The surface this binder covers is a largely greasy stretch of helices, rich in leucine and alanine and edged with arginines, on a transposase family protein from Cupriavidus.

The target sequence, possibly a single domain, is: MSQVLVGIDRILARVGKRVVSSDARGETITVEARSTVRAAHCPACRRWSNRLHGSYVRSLEERPMLEQRVVLAVEVRRFKCANAGCPRRTFAENIHALAGRHQRRTRSQARALHALGHALGGEAAARLANALGLRTNADTVLRELRRAPGRKRKPRPRVVGIDDWAIARSPVRNDHRRPGAT

The starting design, a 73-residue minibinder, is: QETVERSFPSPRLRSIRLTLVRREGRRSRFRVEMRLRDGSVVPVTTRSPSMAIVMRGLLALAGHVMAEEAREQ

At the outset, the binder's first helix and its third and fourth strands lie against the target, around target residues L116, L120, L128 and L132. Every swap below is in the binder, and each variant is compared with the current lead, the best design so far. All structures and outcomes here are computed by a model, with no experimental check.

What happens with A60G, V65A and E68Y in the binder's helices?

Prediction: a large loss. In the starting design, A60 grazes target A112 and A115, V65 rests on target L132, and E68 lies against target R105. The variant has no reliable placement on the target. Trimming nonpolar side chains and adding a helix-loosening glycine could both hurt, though the swaps can't be separated.

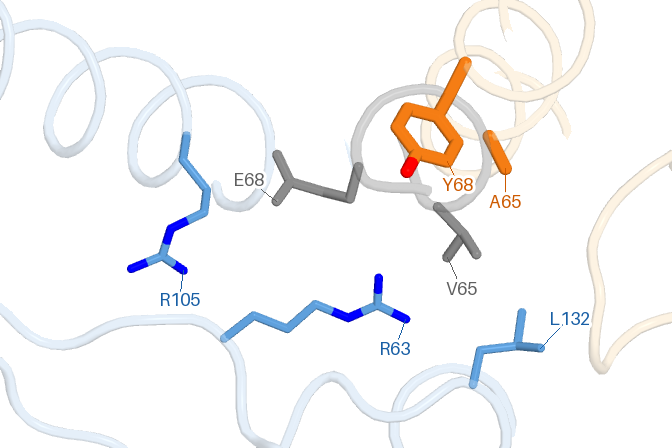
E68Y and V65A overlaid on the earlier pose near target R63, R105 and L132, with old side chains gray, new ones orange and target residues blue. Throughout, dashed lines are the polar contacts of just the one model drawn; the text counts only contacts that most of the models share.

How do G57E and L61W fare in the first helix?

Prediction: the variant binds far more weakly. G57 skims target A115, L116 and A119, while L61 nestles among target L116, L128, A129 and L132. With the swaps, the model finds no convincing pose. Plausibly, this close nonpolar fit has little room for a charge or a bulky ring.

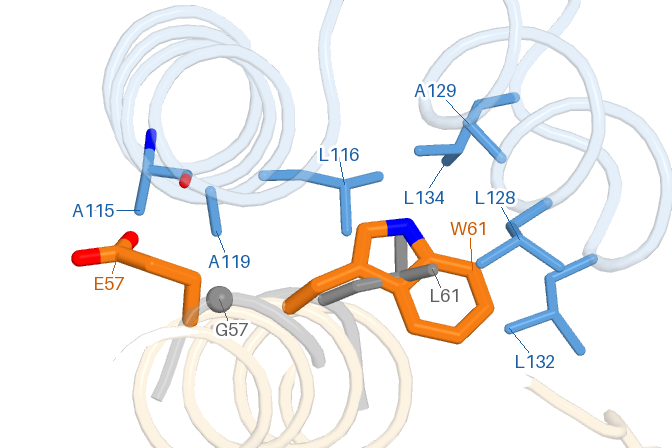
L61W and G57E overlaid on the earlier pose, near target A115, L116, L128 and L132.

What about L36Q and V44F, in the third and fourth strands?

Prediction: a gain, and this becomes the current lead. L36 only brushes target A131 and L132, and Q36 makes no lasting contact. F44 meets target A124, R127 and L128, as the valine did, but its ring offers more surface to them. The binder also adopts a different pose, so the gain may reach beyond either side chain.

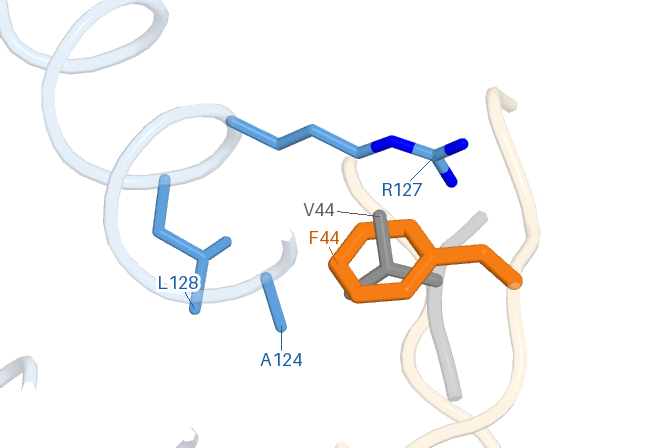
V44F beside target A124, R127 and L128, with the old binder overlaid on the new pose.

What if P11K and M34L are combined with the reversal F44V?

Prediction: much worse binding. In a binder loop, P11 lies against target L66 and E67, which the lysine fails to hold. L34 keeps the methionine's contact with target L128, and V44 keeps the ring's partners. Still, the pose shifts, and binder F8 and L13 let go of target L132 and A131, respectively. A smaller residue 44 and a looser loop may both contribute.

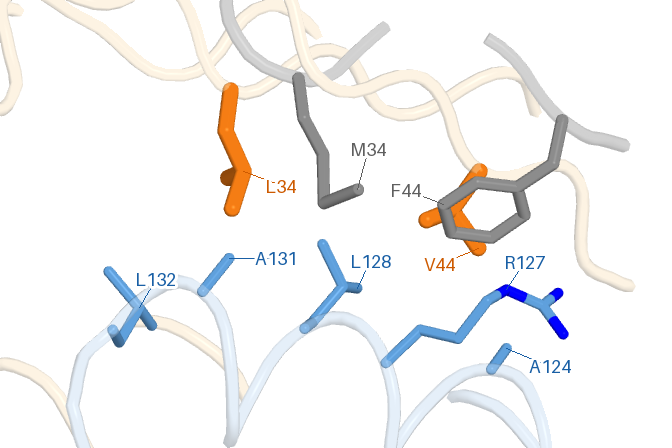
F44V and M34L near target A124, R127, L128 and L132.

Does A52S, in the first helix, change anything?

Prediction: it is helpful, and the variant takes over as the current lead. Neither alanine nor serine touches the target consistently, and binder T46 loses its hydrogen bond to the backbone of target L120. The contacts don't explain this gain.

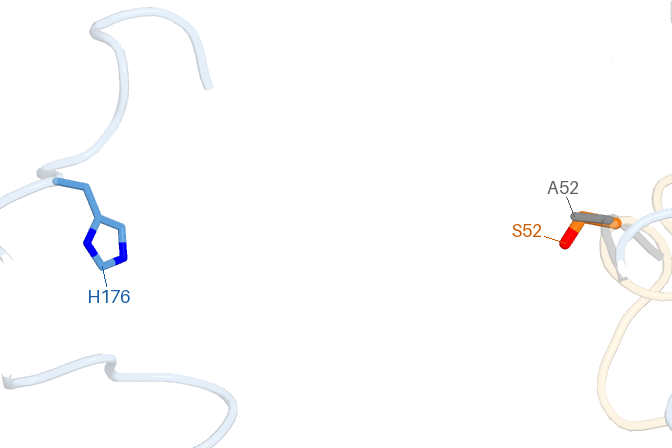
A52S, shown with target H176.

How does the binder respond to M34K, I53F and G57V?

Prediction: the combination is very harmful. In the current lead, M34 leans on target L128, I53 on target A119, and G57 sits lightly against target A112, A115 and L116. The variant cannot be docked with confidence. A charge beside leucine, or extra bulk on the helix face, could be responsible.

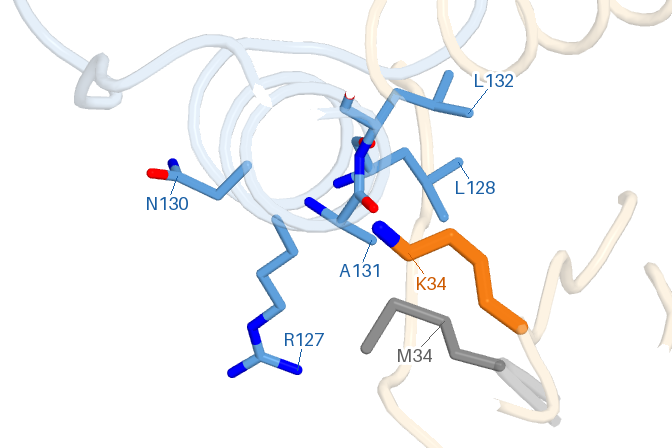
M34K overlaid on the earlier pose, near target R127, L128, A131 and L132.

What do L13Y in the loop and L58R in the first helix do?

Prediction: binding is far weaker. L13 touches target A131 and L132, and its backbone hydrogen-bonds to target E67. L58 sits against target L116 and L128. No dependable pose survives the swaps. Arginine seems a poor match for those leucines, although the larger tyrosine may also interfere.

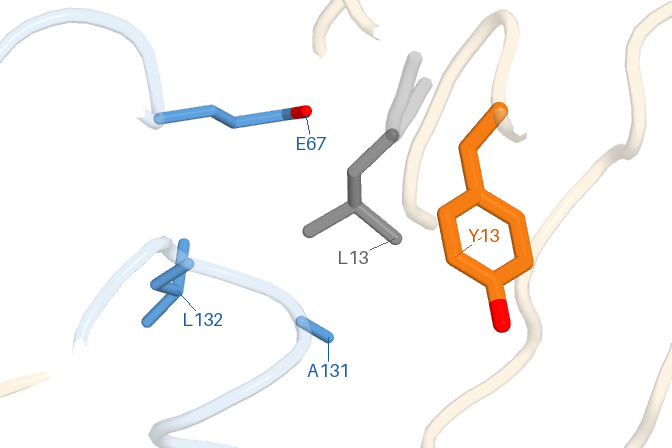
L13Y overlaid on the earlier pose, near target E67, A131 and L132.

What is the effect of F44I by itself?

Prediction: a large loss. Isoleucine still reaches target A124 and R127 but misses L128. The pose shifts, separating binder L58 from target L116 and binder L61 from target L134, and regaining binder T46's hydrogen bond doesn't compensate. This lone swap suggests that being hydrophobic isn't enough at position 44: the ring's size and shape appear to matter.

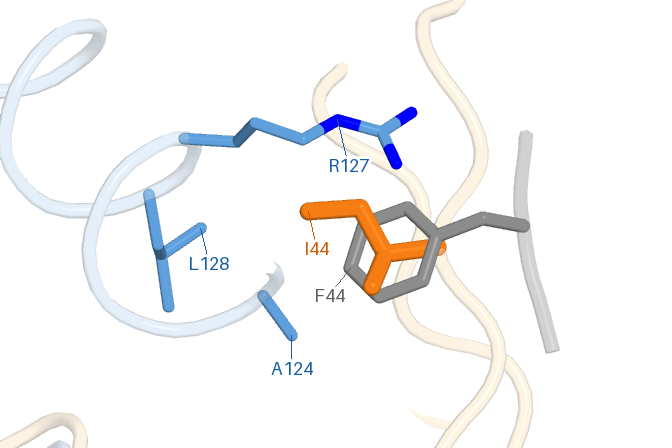
F44I beside target A124, R127 and L128, with the old binder overlaid on the new pose.

How does F44E do alongside R71N in the second helix?

Prediction: the variant binds much worse. E44 retains the ring's partners and adds a salt bridge with target R127, while N71 gives up a faint touch on target Q3. The binder moves, and its F8 and L13 come away from target L132. The charge pair apparently cannot stand in for a broad nonpolar ring.

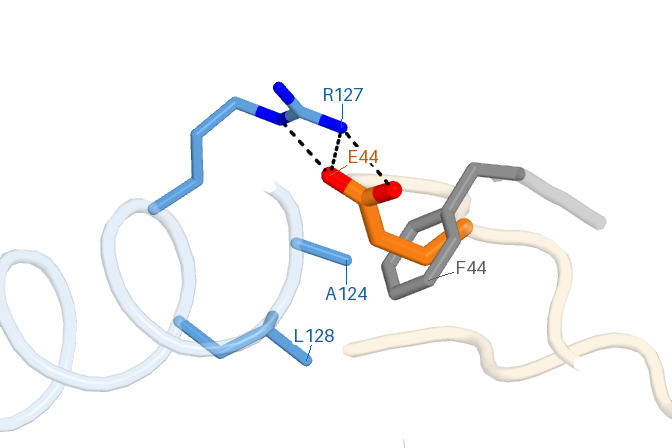
F44E beside target A124, R127 and L128, with the old binder overlaid on the new pose.

And F44A with G57V and R71M?

Prediction: these swaps are strongly harmful. Of the ring's partners, A44 keeps only target L128. V57 presses on target A115 and L116, and M71 drifts from target Q3. As the pose shifts, binder F8, P11 and L13 lose contacts. Removing the ring is a likely cause, given F44I, but valine may also crowd the helix face.

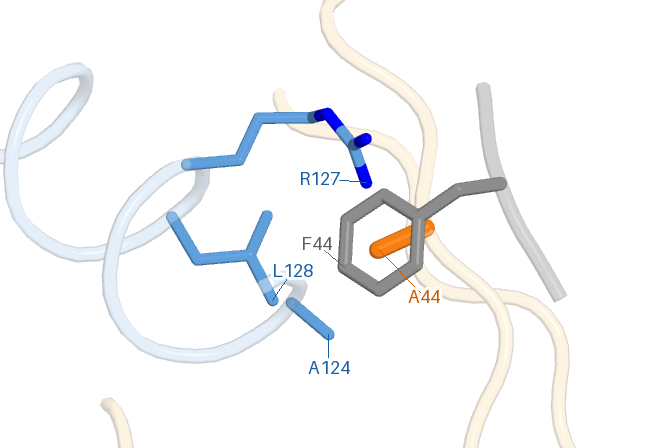
F44A beside target A124, R127 and L128, with the old binder overlaid on the new pose.

What does V54A alone do in the first helix?

Prediction: it binds far less tightly. Valine sits firmly on target L120, whereas alanine only skims target A119 and L120. The pose slides, parting binder L13 from target A131 and binder V65 from target L66. This small hydrophobic contact seems to help seat the whole binder.

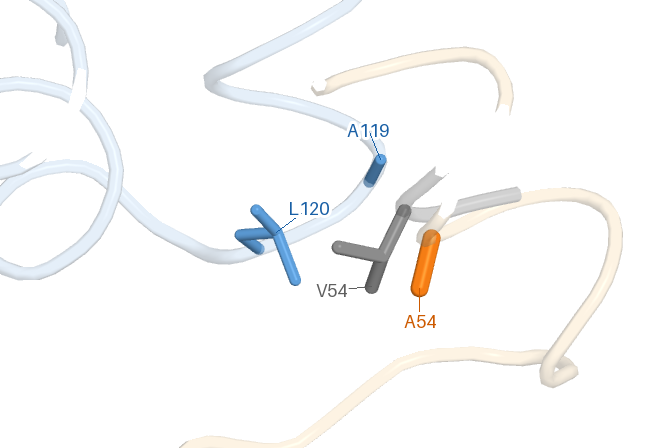
V54A next to target A119 and L120.

What comes of L13K, L61W and H64E together?

Prediction: a steep loss. In the current lead, L61 is surrounded by target R63, P64, A112, A129, L132 and L134. H64 rests against target I8, R63 and M65 and hydrogen-bonds to target E62. The variant has no trustworthy pose. Tryptophan may overfill its pocket, glutamate may repel target E62, and lysine puts a charge where L13 met target A131 and L132.

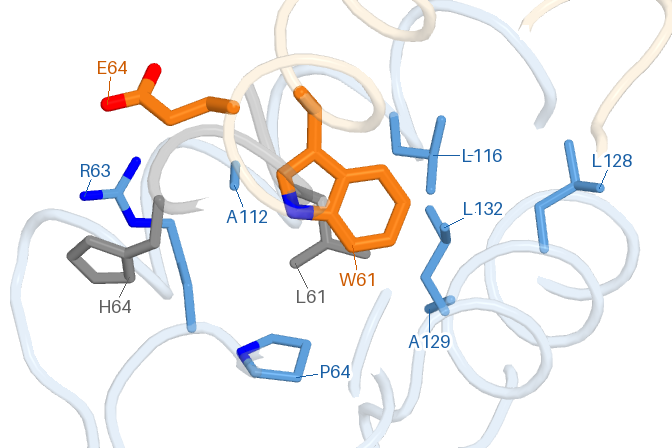
L61W and H64E overlaid on the earlier pose, near target R63, P64, A112 and L132.

How do L58E and L61F play out?

Prediction: binding is much weaker. Once more, the model cannot settle on a placement. Glutamate replaces a leucine that lay against target L116 and L128, where burying a charge would be costly. Phenylalanine may fit the pocket around binder position 61 poorly, but its effect isn't isolated.

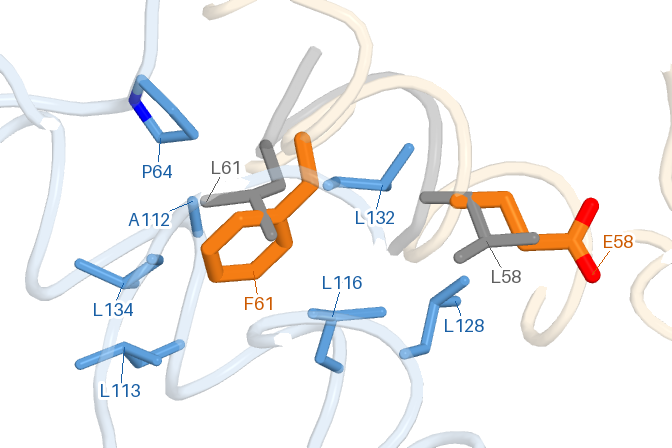
L61F and L58E among target P64, A112, L116, L128 and L132.

What about R12H, R47F and E68D, spread across loop, strand and helix?

Prediction: the variant binds worse. H12 still hydrogen-bonds to target E67 but lacks the arginine's salt bridges to target E27 and E67. F47, like the arginine it replaces, hardly reaches target A119 and L120. D68 only grazes target Q3 and V4, where glutamate rested on Q3. The lost charge pairs or the shorter residue 68 could account for the drop.

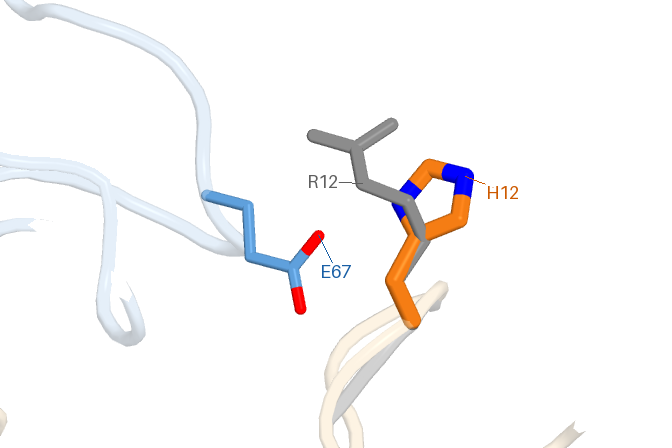
R12H beside target E67, with the old binder overlaid on the new pose.

What happens with S10A and P11Y in the loop, plus A60L in the first helix?

Prediction: tighter binding, making this the current lead. Position 10 moves from target E67 to L66. Y11 keeps the proline's contact with target L66 and trades E67 for L132. L60 preserves a backbone hydrogen bond to target R63 and extends its packing from target A112 to R111. Binder R12 loses its salt bridges here too, so they look dispensable in this setting. Added nonpolar contact probably drives the gain, though no single swap can take the credit.

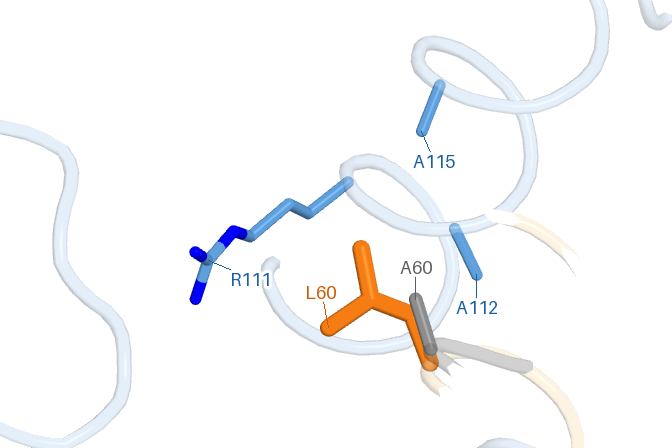
A60L against target R111, A112 and A115.

That variant is the best overall, carrying S10A, P11Y, L36Q, V44F, A52S and A60L. It is predicted to bind far better than the start, and the model is confident in its interface.

Its sequence is: QETVERSFPAYRLRSIRLTLVRREGRRSRFRVEMRQRDGSVVPFTTRSPSMSIVMRGLLLLAGHVMAEEAREQ

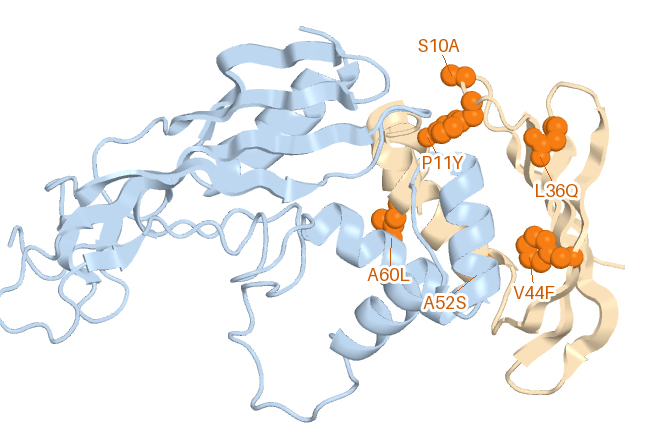
The final complex, with the target pale blue, the binder pale orange and side chains that differ from the start as orange spheres.

For this target, the predictions favor closely fitted hydrophobic side chains. The clearest evidence supports phenylalanine at binder position 44, across target A124, R127 and L128, and valine at binder position 54, on target L120. Less directly, they favor the binder's L58 and L61 around target L116 and L132, M34 on target L128, H64 beside target E62, and a glycine at 57. At the edges, the binder's A10 and Y11 cover target L66, and its L60 reaches target R111 and A112, a combination supported only as a group.

The predictions argue against shrinking binder residues 44 or 54. With less certainty, since these swaps came in combinations, they disfavor aromatic rings at binder position 61, charges at 13, 34, 57 or 58, and giving up the ring at 44 for a salt bridge.